Student: The target is a DUF806 family protein, or possibly one domain of it.

Target sequence: MIELPVISVRKLIVAANFDWVDQGNIVTSVLPADIDESVTSILLRDASSEGLAMHGDNMPHALAARVEVQIFFKKDLDVNPLGCKLLAMNMLSQNGWLVDTDRPLSADPDTGQFTATFYVKKKIIY

Starting minibinder: SEEKLVERTFTFDIVYKDKKGKEVPITADFKFEIFEDEETGALPGFASENSKSKPGHLVLQLTENGEFKVSLVDKKTANLFEVVSSKLVKEEVN

In silico complex, binder last:
Amino acid sequence: MIELPVISVRKLIVAANFDWVDQGNIVTSVLPADIDESVTSILLRDASSEGLAMHGDNMPHALAARVEVQIFFKKDLDVNPLGCKLLAMNMLSQNGWLVDTDRPLSADPDTGQFTATFYVKKKIIY
Amino acid sequence: SEEKLVERTFTFDIVYKDKKGKEVPITADFKFEIFEDEETGALPGFASENSKSKPGHLVLQLTENGEFKVSLVDKKTANLFEVVSSKLVKEEVN
């Protein structure tokens, strides 16, 4: 059974062991409204636009995987959110997950909390 | 159809300021893997670095308007070091 793209990306982020996010706060199935604002969280959502690619004979199957990565930075942040985003994108790129869309940091005008959003893609052959 | 990834290597001469404010020159290679049929300039970039003497991670971005931006990011705090200059000195397609 092929590993889900969000799980593959989660494993890489966990293995990177960033000091600014606890492993328990790297999640794949929590809606943004359910994110705990008192901790930094990373939400991973499938953003693949294509299903399984198939050919008429023994051609390998391929998945055009795409994952949305959202970092919800906690209140009272003690790290630079732009740097955190850059480190995450760099680590994923070095592991074959290319950044295909990068959005500017967003800040809540009421709370000052930052959100970083970017998309990574990889062609997975199975 | 088969994937059409093309690897490009960009070599930059970079000057950054260390924690004491001293300008430090370095040379770094950055590798991009992009699909050959992708539109130009739309994808943010990433870095491959080989220098173990750097105080952080070097990151090369290809911005949405097709410009390169080099950042040096502290491994622990994620603070950005000041990059005084960056100059593309070599470009390869493999």

All structures and effects here come from computer prediction and may not match real binding.

Binder Glu33 grazes target Leu98, while Val73 rests against Gly83, Leu86 and Leu87 on a target helix. Is binding predicted to be better or worse after E33I and V73G?

Tutor: Much worse, apparently, with no reliable pose. Glycine removes a side chain covering a hydrophobic patch, a plausible cause, though E33I may contribute.

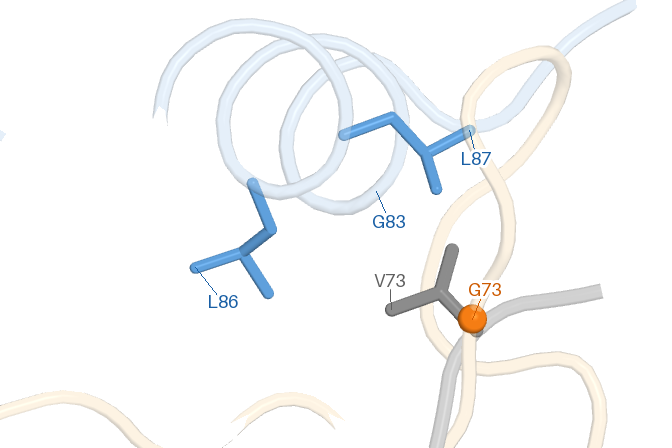
V73G overlaid on the parent pose beside Gly83, Leu86 and Leu87, with the old side chain gray, the new orange and target residues blue. Throughout, dashed lines are the polar contacts of just the one model drawn; a bond that most other predictions lack is treated as absent in the text.

Student: Binder Glu3 brushes target Lys123, and Pro44 has no stable contact. Which way should E3Y with P44H shift affinity?

Tutor: Downward; affinity likely drops. The binder shifts and its Phe35 meets target Leu98, but neither new residue engages, so the contacts leave the decline unexplained.

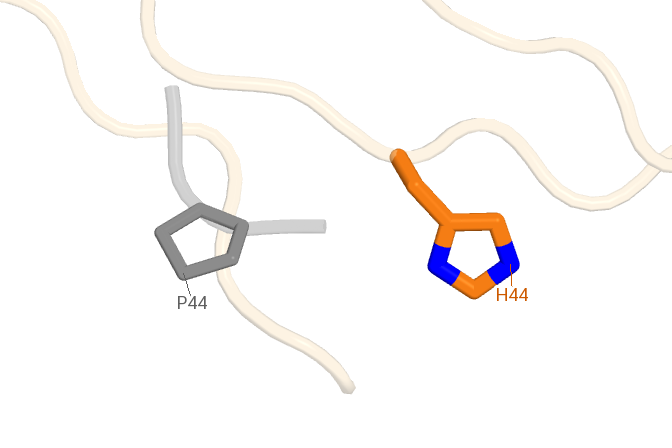
P44H, with the parent laid onto the variant's pose and no target residue close enough to draw.

Student: Next come L58M and V73K. Binder Leu58 skims target Asn90, and Val73 covers the helix patch. Upgrade or downgrade?

Tutor: A large predicted downgrade, without a credible pose. Lysine would bring a charge against the target's leucines. Both Val73 variants suggest a need for nonpolar cover, although neither isolates it.

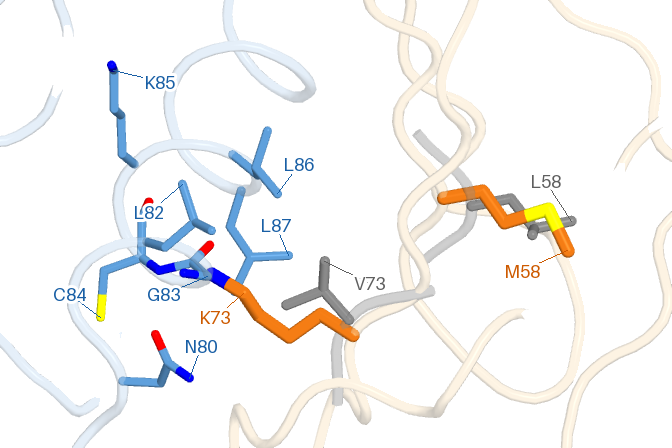
V73K and L58M overlaid on the parent pose, with target residues including Gly83, Leu86 and Leu87.

Student: Binder Ala78, in a loop, touches target Gly83 and Cys84, while Pro44 makes no lasting contact. Do P44T and A78P make a weaker binder?

Tutor: No, a stronger one is predicted, and it becomes the parent sequence. Pro78 keeps alanine's contacts and adds target Trp20, Val79 and Leu87, while Thr44 grazes Asp100 and Thr101. The binder shifts, bringing its Phe46 onto Met89 and Asn90, though its His57, Val59 and Val73 lose some packing. Proline's ring may fill the nonpolar patch and stiffen the loop, but either substitution could be responsible.

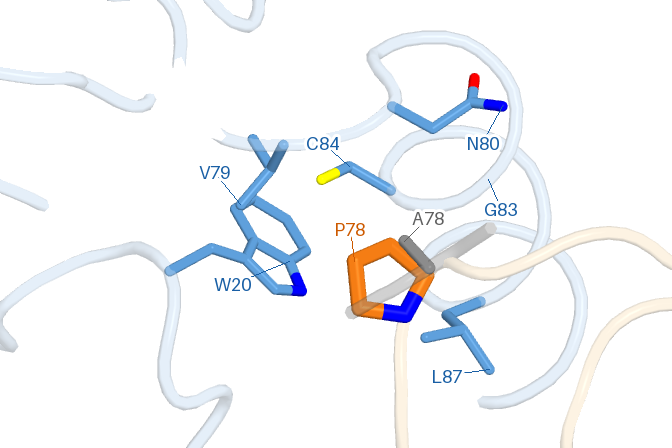
A78P among target Trp20, Val79, Asn80, Gly83, Cys84 and Leu87.

Student: Neither Gly56 nor Val93 of the binder holds a target contact. Better or worse after G56D and V93E?

Tutor: Far worse, by prediction. Neither new residue engages. Binder Phe46 and Val73 gain contacts, while Asn50 loses its hydrogen bond to target Asn90. Replacing a loop glycine or charging a strand position might strain the binder's fold.

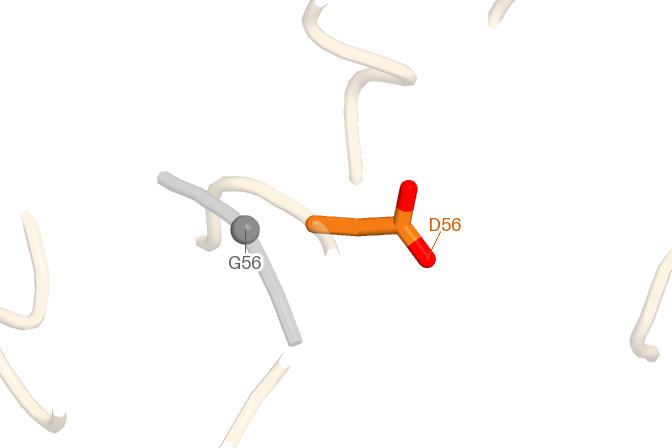
G56D, with no target residue near enough to show.

Student: Binder Ser51 and Ser86 also lack steady contacts. Where do S51I and S86A send affinity?

Tutor: Sharply downward, it is expected. Neither replacement engages, and the bond from binder Asn50 to target Asn90 disappears again. Isoleucine might disturb the loop it shares with Asn50, but the contacts explain little.

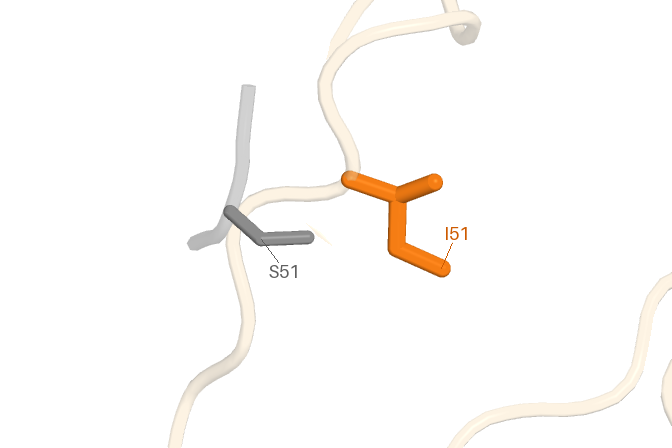
S51I, with no target residue within drawing range.

Student: Binder Phe35 lies against target Leu98, and Ser48 hydrogen-bonds to Asn90 and Gln94. Is F35Q with S48G an upgrade or a downgrade?

Tutor: Neither; the prediction is a sideways move, so the parent sequence stays. Gln35 still meets Leu98 and hydrogen-bonds to target Lys121, while Gly48 bonds to Gln94 through backbone. Binder Glu39 gains a salt bridge to Arg103, perhaps offsetting losses. The Asn50 bond vanishes here too, so its loss alone hardly explains the earlier drops.

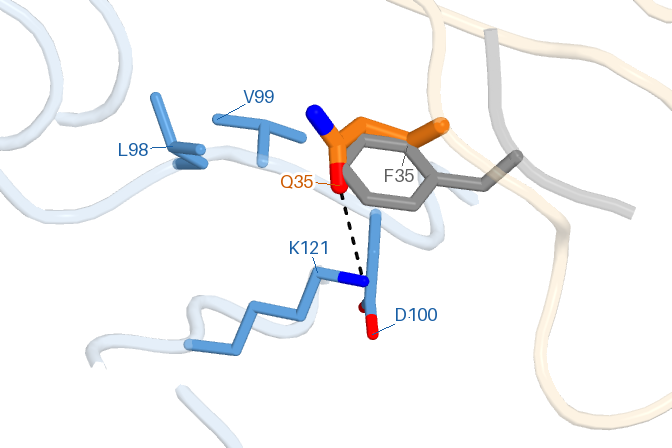
F35Q beside target Leu98, Val99, Asp100 and Lys121.

Student: Binder Thr44 lightly touches target Asp100 and Thr101, and Leu80 sits against Leu82 and Gly83. Do T44S and L80S weaken binding?

Tutor: Yes, greatly, the prediction suggests, and no dependable pose emerges. Small, polar serine probably cannot replace leucine's hydrophobic contact, though Thr44's lost methyl group could also matter.

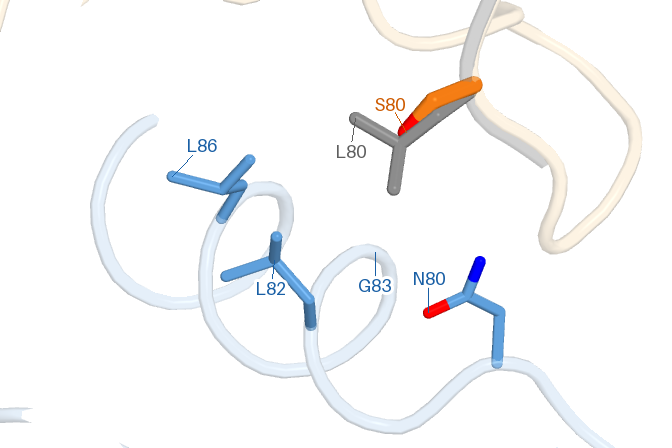
L80S overlaid on the parent pose near target Asn80, Leu82, Gly83 and Leu86.

Student: Binder Leu43 has no firm contact, and Lys75 just reaches target Leu87. Better or worse with L43Y and K75Y?

Tutor: Much worse, apparently. Tyr43 only grazes target Val99 and Tyr75 only grazes Leu87, while the pose shifts and binder Asn50 loses its bond. The rings may disturb the fit while adding little packing.

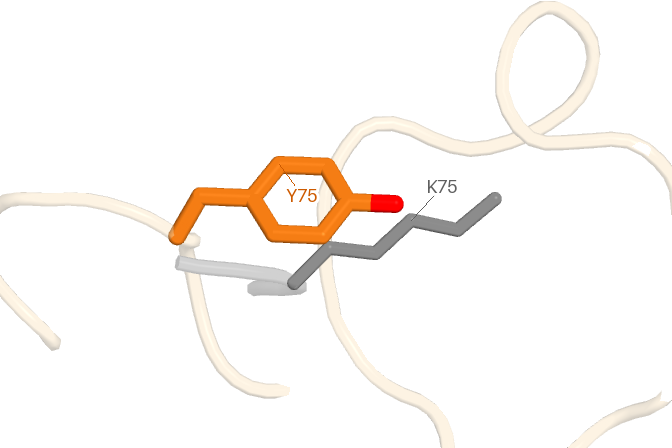
K75Y, with no target residue close enough to appear.

Student: Binder Phe46 nestles against target Met89, Asn90, Ser93 and Val99, and Leu80 against Leu82 and Gly83. Which direction for F46D with L80V?

Tutor: Downward; affinity likely plunges, and the binder cannot be placed with confidence. Aspartate puts a charge against methionine and valine, while Val80 has less reach than leucine. Either could do the damage.

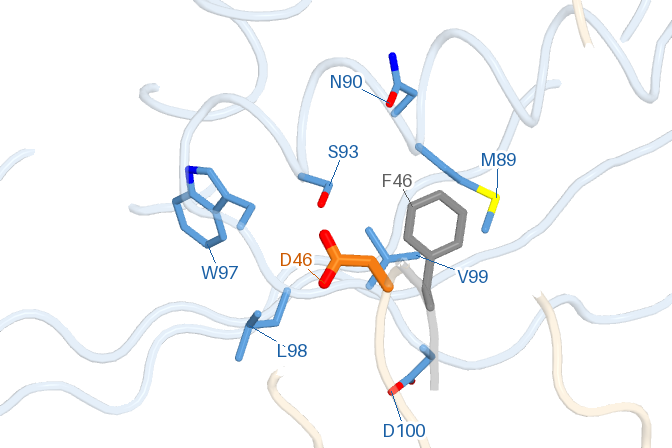
F46D overlaid on the parent pose, with target residues including Met89, Asn90, Ser93 and Val99.

Student: F46W changes that same ring, and L62H replaces a binder residue with a backbone hydrogen bond to target Thr101. Upgrade or downgrade?

Tutor: A major downgrade is predicted. Trp46 keeps target Met89 and Val99, even forming a backbone bond with the latter, but leaves Asn90 and Ser93. His62 loses steady contact. Tryptophan may be too bulky to sit as phenylalanine does, or histidine may unsettle its strand.

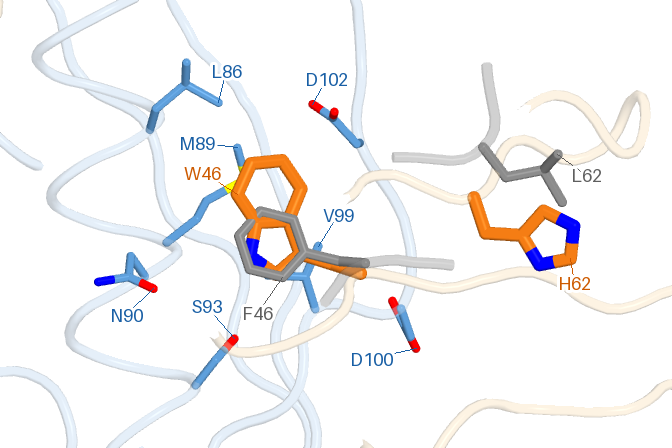
F46W and L62H, with target residues including Met89, Asn90, Val99 and Asp102.

Student: Binder Leu5 has no stable contact, and Thr63 brushes target Thr101. Do L5E and T63V give a weaker binder?

Tutor: No, a stronger one is expected, and this is now the parent sequence. Neither new residue holds a contact. Instead, binder Phe35 reaches target Asp100, and Asp37 meets Thr101 and forms a salt bridge with Arg103, although Phe46 leaves Ser93. Valine suits strands and may help settle the sheet, but the substitutions cannot be separated.

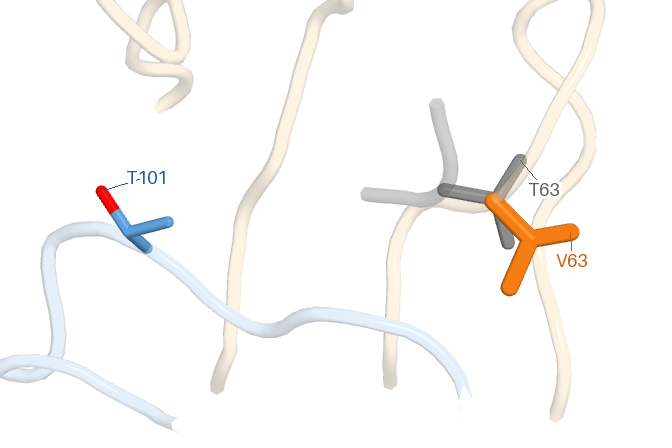
T63V beside target Thr101.

Student: Binder Glu39 forms a salt bridge with target Arg103, and Phe46 covers Met89, Asn90 and Val99. Better or worse after E39Q and F46S?

Tutor: Far worse, as modelled. Neutral Gln39 loses its partner, Ser46 keeps only Val99, and binder Asp37 lets go of Thr101 and Arg103. Losing both charge pairing and aromatic packing probably outweighs a new contact between binder Gln61 and target Met89.

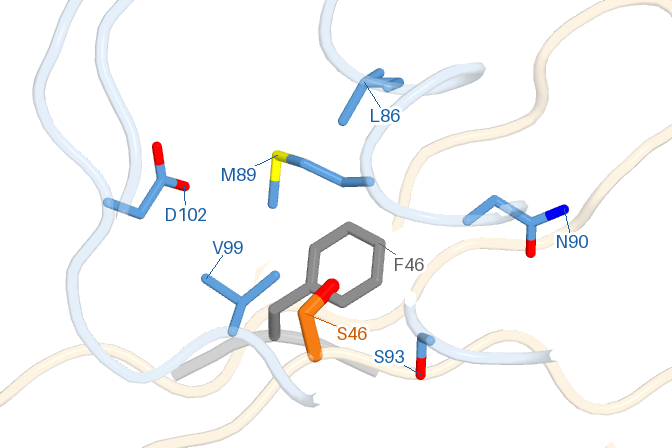
F46S, with target residues including Met89, Asn90 and Val99.

Student: Binder Thr44 now hydrogen-bonds to the backbone of target Asp102, and Leu80 still meets Leu82 and Gly83. How should T44N with L80E shift affinity?

Tutor: Steeply downward, most likely, with no trustworthy pose. Glutamate brings charge to a nonpolar contact, and asparagine may not reproduce threonine's bonding geometry.

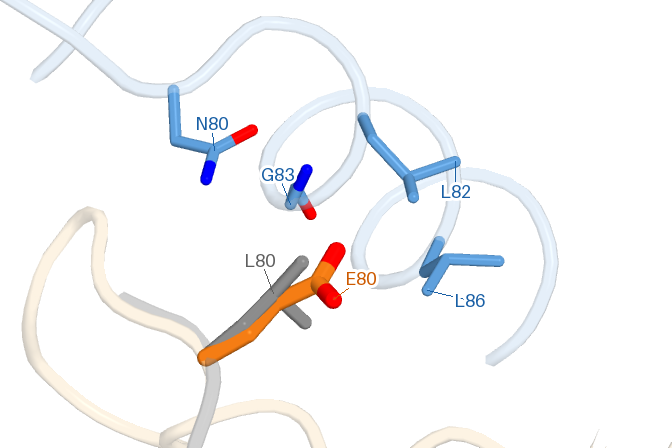
L80E overlaid on the parent pose near target Asn80, Leu82, Gly83 and Leu86.

Student: Binder His57 leans on target Asn90, and Gln61 hydrogen-bonds to Asp102. Is H57I with Q61V an upgrade or a downgrade?

Tutor: A large downgrade, by prediction. Both positions disengage and the binder shifts. Despite new contacts elsewhere, both salt bridges to target Arg103 break. These nonpolar side chains cannot hydrogen-bond, so they probably suit those polar partners poorly.

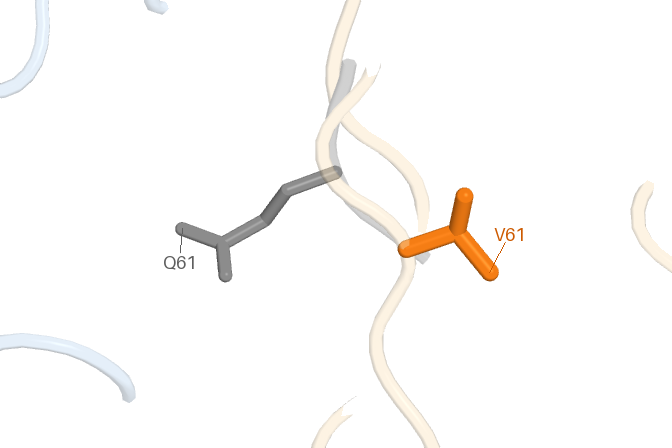
Q61V, with the parent laid onto the variant's pose and no target residue close enough to draw.

Student: Binder Lys75 skims target Leu87, and Leu80 rests on Leu82 and Gly83. Do K75S and L80F weaken binding?

Tutor: Yes, severely, it is predicted, and no convincing pose forms. Phenylalanine is hydrophobic but may be the wrong shape. Serine, valine, glutamate and phenylalanine at position 80 all accompany a lost pose, pointing to leucine's particular fit, though each comes with a second substitution.

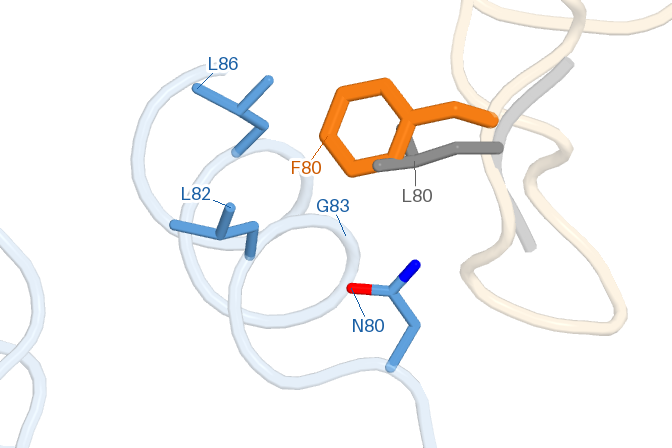
L80F near target Asn80, Leu82, Gly83 and Leu86.

Student: Which design comes out best?

Tutor: The one carrying L5E, P44T, T63V and A78P. It has a confidently modelled interface and is predicted to bind far better than the start.

Final sequence: SEEKEVERTFTFDIVYKDKKGKEVPITADFKFEIFEDEETGALTGFASENSKSKPGHLVLQLVENGEFKVSLVDKKTPNLFEVVSSKLVKEEVN

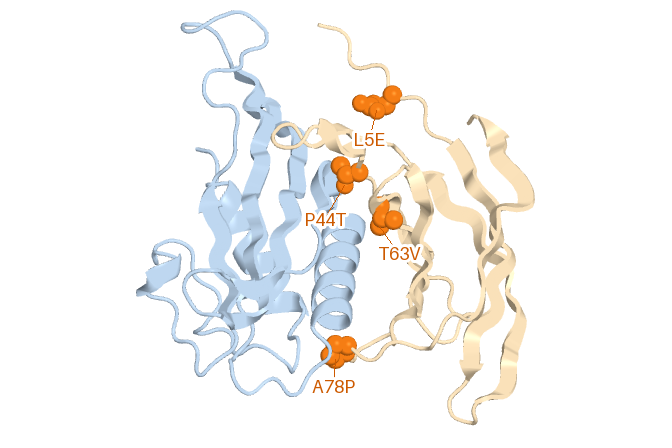
The final complex, with the target pale blue, the binder pale orange and side chains that differ from the start as orange spheres.

Student: What does this target want from a binder?

Tutor: The predictions favor well-fitted nonpolar side chains along its helix: binder Val73 on Leu87, Pro78 by Trp20 and Cys84, Leu80 on Leu82 and Gly83, and Phe46 between Met89 and the strand residue Val99.

Around that core, they favor polar partners: binder Asp37 and Glu39 for Arg103, Thr44 and Gln61 for Asp102, and Ser48, Asn50 and His57 for Asn90. Positions 35 and 48 appear more tolerant.

They disfavor charging or shrinking the nonpolar anchors, enlarging positions 46 or 80, and making 57 and 61 hydrophobic. Residues without target contacts also deserve care. Because the substitutions come in pairs, each single-position preference remains an inference.